User: My antibody Fv covers a patch of strands and adjoining loops on a DUF2007 domain-containing protein from Planctomycetia. What does that surface offer?

Target: MRVDICSREDMETQALLLQALAEIGAIPDQGAILDLPLGQGLHRFIAPDGMLTVFADAWGVDLEGPDDLVQRVQMAMAKA

Starting design: VH: EVTLKESGPALVKPTQTLTLTCTFSGFSLSTDSLRFGWIRQPPGKALEWLANIMDGDEKGYNPSLKNRLTISKDTSKNQVVLTMTNMDPVDTATYYCARKITGKILVWGQGTMVTVSS VL: DIQMTQSPSSLSASVGDRVTITCLASEDIDILLAWYQQKPGKAPKLLIYAASRLDSGVPSRFSGSGSGTDYTLTISSLQPEDFATYYCQQGYDLPLTFGGGTKVEIK

A model of the two together, with the target as the first chain:
Amino acid sequence: MRVDICSREDMETQALLLQALAEIGAIPDQGAILDLPLGQGLHRFIAPDGMLTVFADAWGVDLEGPDDLVQRVQMAMAKA
Amino acid sequence: EVTLKESGPALVKPTQTLTLTCTFSGFSLSTDSLRFGWIRQPPGKALEWLANIMDGDEKGYNPSLKNRLTISKDTSKNQVVLTMTNMDPVDTATYYCARKITGKILVWGQGTMVTVSS
Amino acid sequence: DIQMTQSPSSLSASVGDRVTITCLASEDIDILLAWYQQKPGKAPKLLIYAASRLDSGVPSRFSGSGSGTDYTLTISSLQPEDFATYYCQQGYDLPLTFGGGTKVEIK
Repeated sequence: MRVDICSREDMETQALLLQALAEIGAIPDQGAILDLPLGQGLHRFIAPDGMLTVFADAWGVDLEGPDDLVQRVQMAMAKA
Repeated sequence: EVTLKESGPALVKPTQTLTLTCTFSGFSLSTDSLRFGWIRQPPGKALEWLANIMDGDEKGYNPSLKNRLTISKDTSKNQVVLTMTNMDPVDTATYYCARKITGKILVWGQGTMVTVSS
Repeated sequence: DIQMTQSPSSLSASVGDRVTITCLASEDIDILLAWYQQKPGKAPKLLIYAASRLDSGVPSRFSGSGSGTDYTLTISSLQPEDFATYYCQQGYDLPLTFGGGTKVEIK
């Protein structure tokens, strides 16, 4: 499942995304420290039950991963 | 099913302004998070990106054409509009609308052929 | 601007052949590369995104690889429906740029 999150310039929504990823136990691959706005490229997150990828590319910021993980991130973002 | 349909004139005279409309339908997604682009292809030639409109009404233009292009969207009409000024015979091409949608990467319209001649 | 150099510009192949198409980016695009298939009179169709990830419904004979600046599309066993023109596209930064295309023809 891949979902649109926000623009490259929307630091507030990107912060909510990172917070939601942390809440579901998804941590940056290899312990990476992430700045806002997210740097251009792919940002991988490892959760207990799968991997999530955040794309910061020419189209904006997107989230891709297993359907259940993506839905849990979206739910966590909505609660914030 | 998400569909895209390009509409506009098939024939344009040199120096005229081209206006192309992309109408999208059949999607169940929020209209607030819509990402669109326009790409053209001259007959027998490679694809060329023209413009994007993205989240928060952010826009990008091909720098070689930037002063000739304007992109906008009207979510109340489910439309994206491209305006290209000062048309020339070298601008003869098939013009495609493309949309990025949740769950898929890109969806292309079928394209509309625009011929620029006297 | 990121330039995409695609090679070859054309090739002839037979059904069952292994086909390899390459794209070179003028700078590191961090695997943010897509491959499209286009048949005459049709819009491009996405095959591969993020260099190696197959779009839904794309046959497994298609594969993508690469990193940094060097990317490859491979068709492991060419089928009659695979005779088309292939384009790479970088999605890393604006302006979005395409390779010049590779026309795959029947030998």

Reply: The target's strands carry acidic D4, D57 and D62, basic R2, and hydrophobic L42 and F55, while a loop presents A58 and W59. Numbering is sequential along each chain, with no antibody scheme. All structures and binding effects here are computed rather than measured, so they may be mistaken.

User: What happens with heavy-chain E58->D and T102->I plus light-chain G91->L?

Reply: Heavy-chain E58 contacts target S7 and E9, heavy-chain T102 rests against target V3, and light-chain G91 shares a backbone hydrogen bond with target A58. Predicted affinity hardly moves, so the starting design stays. The shorter aspartate loses its contacts, while the other two positions keep theirs.

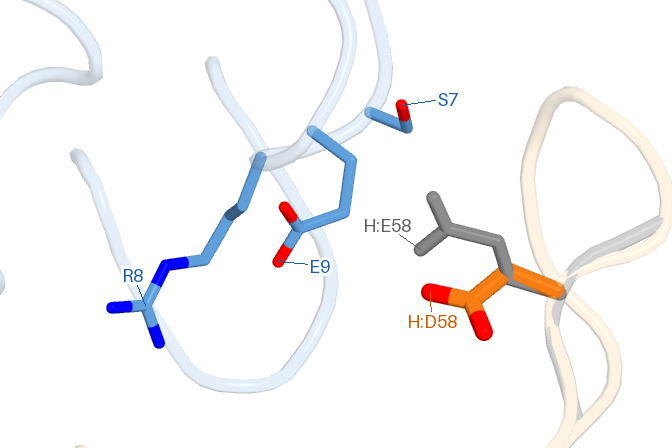
Heavy-chain E58->D is shown with the old side chain gray, the new one orange, and target S7, R8 and E9 blue. The close-ups each come from a single predicted structure, whose polar contacts are dashed; the discussion ignores those that don't recur across predictions.

User: And heavy-chain R35->Y with light-chain L96->I?

Reply: Heavy-chain R35 forms salt bridges with target D4 and D62, and both old residues touch target W59. This trial is a predicted loss. The variant cannot be placed reliably on the target. Removing the positive charge is a plausible cause, though the two edits are not separated.

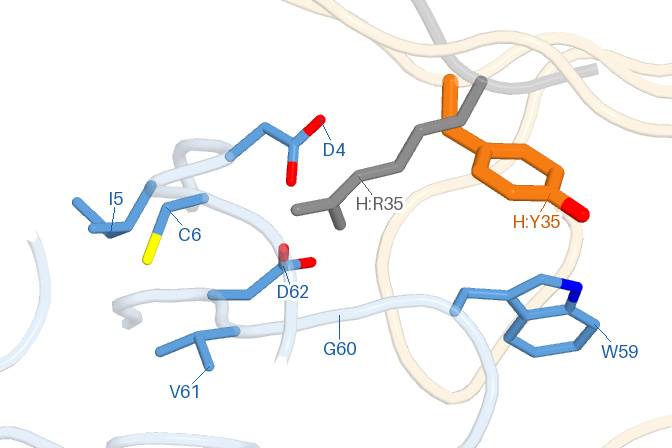
Heavy-chain R35->Y appears with target D4, W59 and D62.

User: What about heavy-chain T102->P and light-chain D30->A?

Reply: The threonine touches target V3, while the aspartate meets target G41 and hydrogen-bonds to the L42 backbone. The modelled interface improves, making this the best design so far. Proline lies against target R2, V3, D4 and D62, whereas alanine only grazes Q40 and G41. Heavy-chain G103 gains a backbone hydrogen bond to target D62, and heavy-chain K100 a salt bridge to target D57. Proline may hold its loop in a fitting shape, but either edit could contribute.

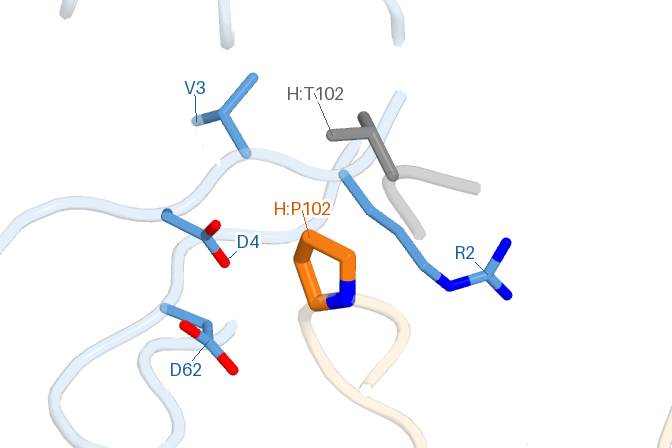
Heavy-chain T102->P is shown with target R2, V3, D4 and D62, the old binder laid onto the new pose.

User: From there, how do heavy-chain G103->I and light-chain Y49->D fare?

Reply: The glycine has that bond to target D62, and the tyrosine hydrogen-bonds to target R2. Predicted affinity falls sharply, so neither edit is kept. Both bonds disappear, and isoleucine merely brushes R2. A branched side chain may distort the loop, and aspartate is probably too short to replace tyrosine.

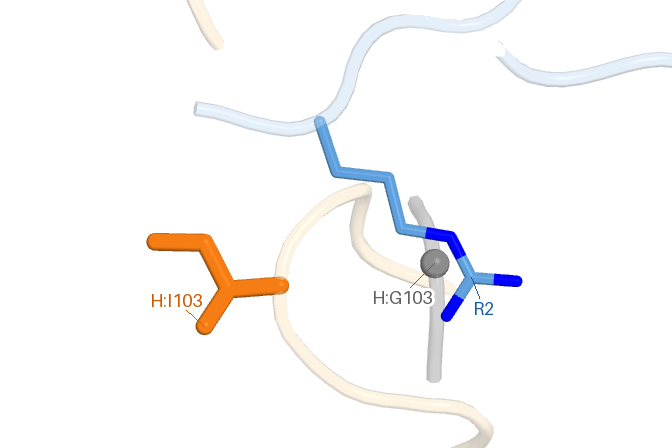
Heavy-chain G103->I is shown with target R2, the old binder laid onto the new pose.

User: What of heavy-chain K104->W with light-chain L32->S and R53->L?

Reply: The lysine lies against target R2 despite their like charges, and the leucine covers target Q40, G41 and D57. The arginine pairs with target E64 near R44. The result is a large predicted loss, with no dependable binding arrangement. Giving up the leucine's packing and the salt bridge may outweigh any relief from repulsion.

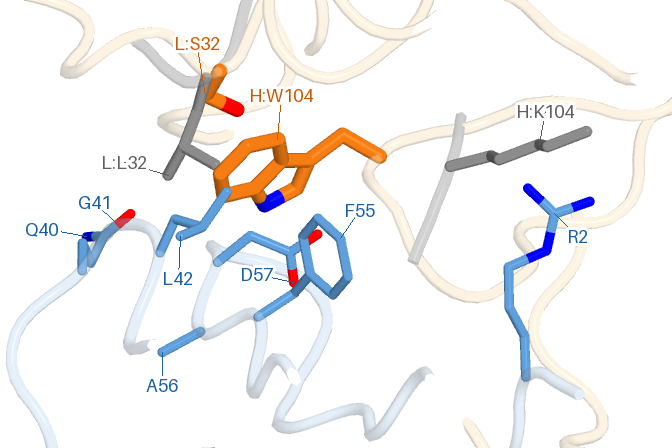
Heavy-chain K104->W and light-chain L32->S appear with target R2, Q40, G41 and D57.

User: How about heavy-chain E58->K and G103->Y with light-chain Y49->K?

Reply: The glutamate now sits near the like-charged target E9, while glycine and tyrosine bond to target D62 and R2, respectively. This variant is far inferior by the score. Its placement is uncertain, but a ring might crowd the glycine's site, and light-chain K49 might repel target R2.

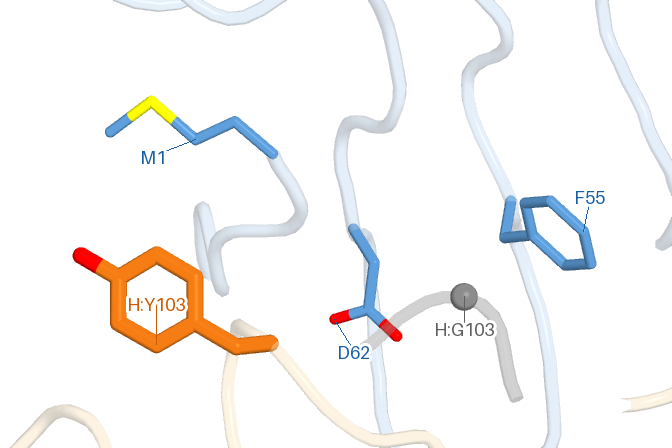
Heavy-chain G103->Y is shown with target M1, F55 and D62, the variant laid onto the earlier design's pose.

User: And heavy-chain R35->D with L106->D?

Reply: Both residues touch target W59, and the arginine bridges target D4 and D62. The pair is predicted to weaken binding greatly. No trustworthy complex emerges, probably because the edits bring negative charge to an acidic patch and strip packing from the tryptophan.

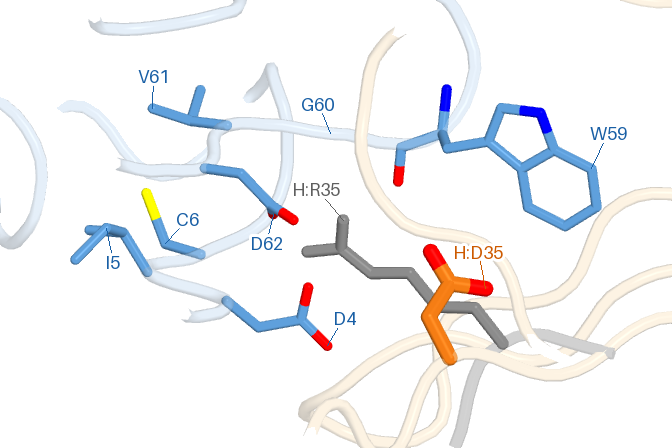
Heavy-chain R35->D appears with target D4, W59 and D62.

User: What comes of heavy-chain P102->R and G103->R plus light-chain D93->Y?

Reply: Proline covers target R2, V3, D4 and D62, glycine bonds to D62, and aspartate forms a salt bridge with target R8. Predicted affinity falls steeply, leaving the best design so far unchanged. The new contacts cannot be read with confidence. Two long, positive side chains may fit poorly beside target R2.

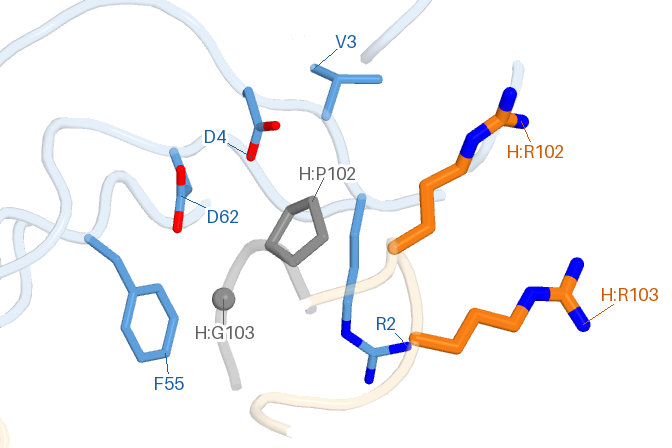
Heavy-chain P102->R and G103->R are shown with target R2, D4, F55 and D62, the variant laid onto the earlier design's pose.

User: What does heavy-chain D55->R do?

Reply: This CDR-H2 aspartate sits close to another acid, target D4. The edit is predicted to strengthen binding greatly and is carried forward. Arginine forms a salt bridge with target D4, hydrogen-bonds to the I5 backbone, and lies along D4, I5 and C6. As the only edit, it earns the credit, most likely for turning repulsion into attraction while reaching more of the strand.

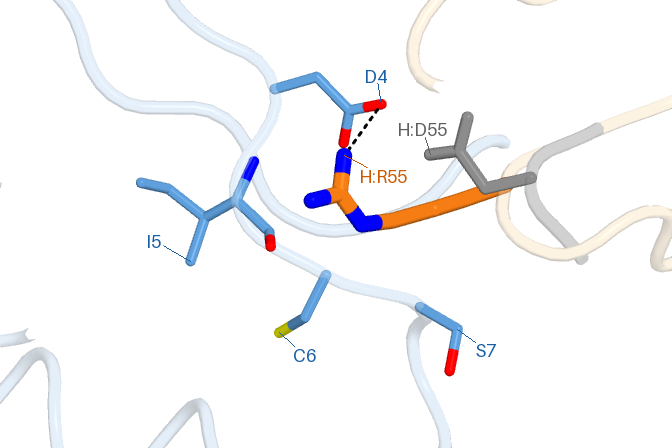
Heavy-chain D55->R appears with target D4, I5, C6 and S7.

User: How do heavy-chain F36->V, R55->N and I101->T compare?

Reply: The arginine holds the contacts just described, while phenylalanine only skims target W59, and isoleucine target R2 and D62. The modelled interface deteriorates severely, so the edits are dropped. Asparagine and threonine make no lasting contact, and heavy-chain P102 and G103 lose hold of target D62. Losing the arginine probably explains much of this, given its effect alone.

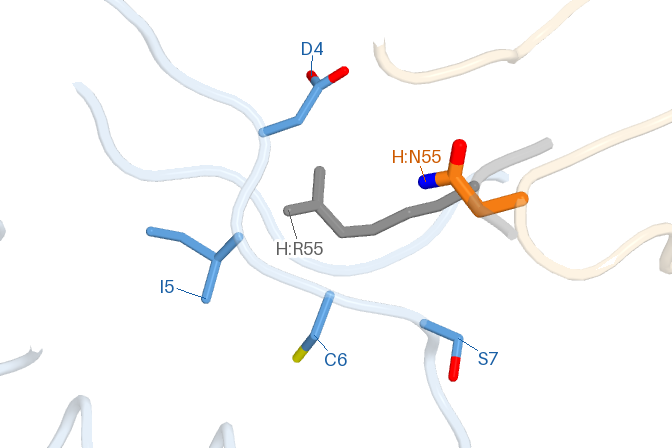
Heavy-chain R55->N appears with target D4, I5, C6 and S7.

User: What about heavy-chain E58->I and I105->G with light-chain G91->S?

Reply: Glutamate sits near target E9, isoleucine grazes target W59, and glycine bonds to the backbone of target A58. This trial brings a predicted gain and becomes the best design so far. The new isoleucine lightly touches target S7 and E9, the new glycine has no steady partner, and serine keeps the backbone bond. Heavy-chain S33 picks up a hydrogen bond to target D4, although other contacts are lost. Less repulsion near E9 may help, but no edit is isolated.

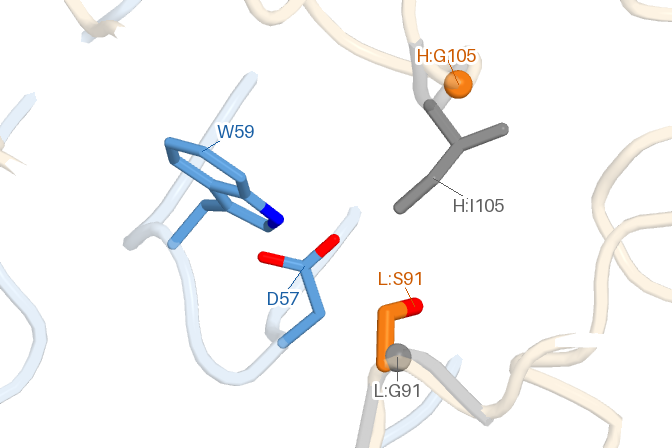
Light-chain G91->S and heavy-chain I105->G appear with target D57 and W59.

User: And heavy-chain M54->Y, D57->G and G103->A?

Reply: Methionine rests on target W59, aspartate has no stable contact, and the glycine backbone bonds to target R2 and D62. The variant is about level by the score and is not kept. Tyrosine retains the W59 contact and bonds to the backbone of target A58. Alanine keeps its bonds and reaches target F55. Heavy-chain R55 loses packing on target I5 and C6, perhaps offsetting those additions.

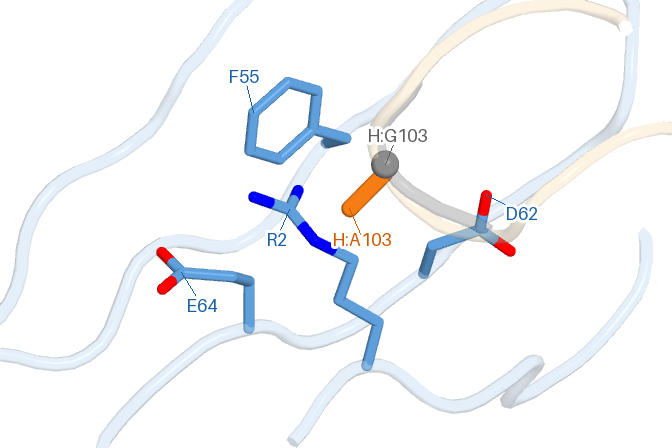
Heavy-chain G103->A appears with target R2, F55, D62 and E64.

User: What follows from heavy-chain S33->R and P102->I with light-chain L94->I?

Reply: Serine hydrogen-bonds to target D4, proline covers target R2 through D4 and D62, and leucine touches target A58. Predicted affinity falls, and the edits are set aside. Heavy-chain I102 keeps proline's partners, but the arginine hardly reaches D4 and light-chain I94 hardly reaches A58. Heavy-chain R35 also loses some contacts, so the cost may be spread across several sites.

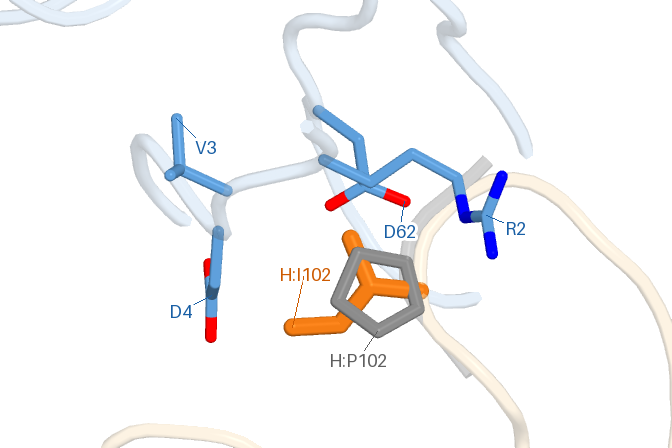
Heavy-chain P102->I appears with target R2, V3, D4 and D62.

User: How does light-chain S91->L fare?

Reply: Serine shares a backbone hydrogen bond with target A58. Predicted binding is essentially unchanged, so serine stays. Leucine makes the same bond, as glycine did, which suggests that the backbone matters more here than the side chain.

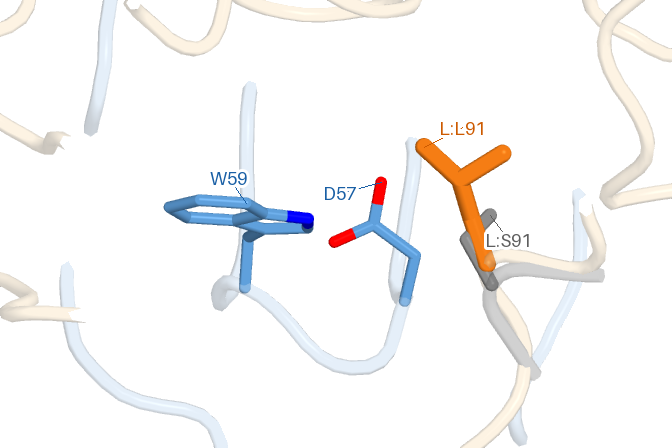
Light-chain S91->L appears with target D57 and W59.

User: What about heavy-chain R35->N and K100->F with light-chain I31->W?

Reply: Arginine pairs with target D4 and D62, lysine with target D57, and both flank target W59. Isoleucine touches target L42. This trial gives a large predicted loss, and the binder's position is unresolved. Removing two positive charges from an acidic surface is a likely cause, though the bulky tryptophan may contribute.

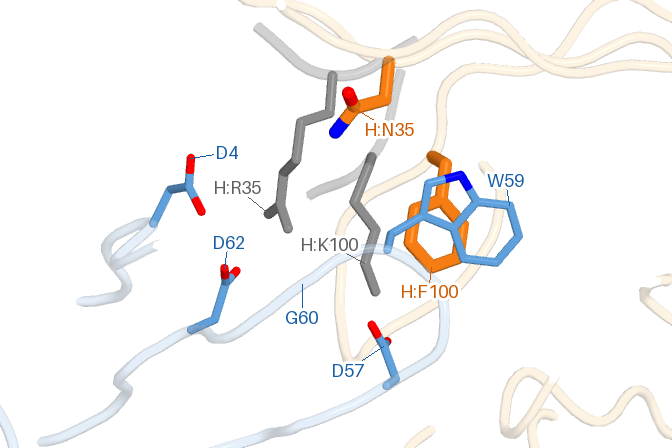
Heavy-chain R35->N and K100->F appear with target D4, D57, W59 and D62.

User: And heavy-chain G103->S?

Reply: The glycine backbone bonds to target R2 and D62. Predicted affinity holds about steady, and glycine is retained. Serine still bonds to both and also touches target F55. As with alanine, there seems to be room for a small side chain, without a clear benefit.

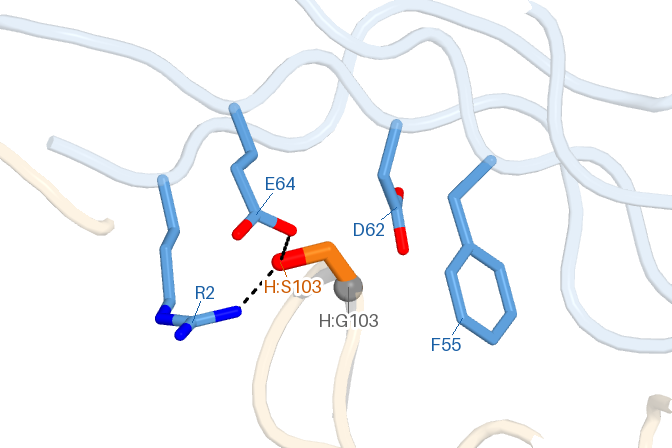
Heavy-chain G103->S appears with target R2, F55, D62 and E64.

User: Which design ranks highest overall?

Reply: It carries heavy-chain D55->R, E58->I, T102->P and I105->G with light-chain D30->A and G91->S. It is far superior to the start by the score, and its interface is modelled with confidence.

Final design: VH: EVTLKESGPALVKPTQTLTLTCTFSGFSLSTDSLRFGWIRQPPGKALEWLANIMRGDIKGYNPSLKNRLTISKDTSKNQVVLTMTNMDPVDTATYYCARKIPGKGLVWGQGTMVTVSS VL: DIQMTQSPSSLSASVGDRVTITCLASEDIAILLAWYQQKPGKAPKLLIYAASRLDSGVPSRFSGSGSGTDYTLTISSLQPEDFATYYCQQSYDLPLTFGGGTKVEIK

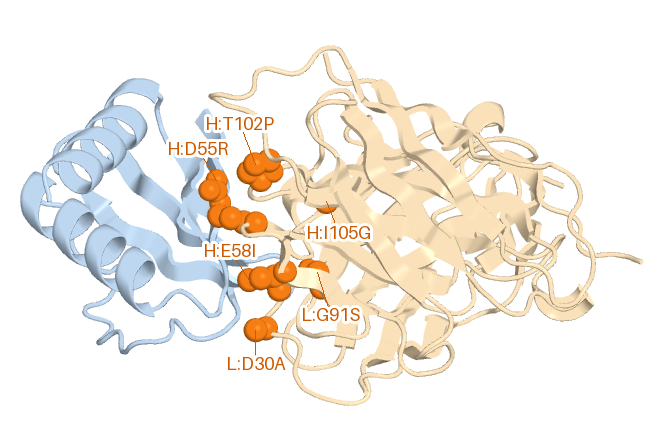
The whole final complex shows the target pale blue and the binder pale orange, with side chains that differ from the start as orange spheres.

User: What does this target want from a binder?

Reply: The predictions favor long, positive side chains facing its acids: heavy-chain R35 at target D4 and D62, heavy-chain K100 at target D57, and heavy-chain R55 at target D4. Only R55 has its benefit isolated by a single edit.

The favored design surrounds target W59 with largely hydrophobic packing from heavy-chain M54 and L106 and light-chain L96. Light-chain I31 and L32 cover target Q40 through L42, and light-chain Y49 hydrogen-bonds to target R2. In CDR-H3, the predictions favor proline at heavy-chain 102 and a small residue at 103, whereas light-chain 91 accepts glycine, serine or leucine.

They argue against acidic side chains near target D4, replacing heavy-chain R35, and bulk at heavy-chain 103, although the last two warnings rest on trials that combine edits.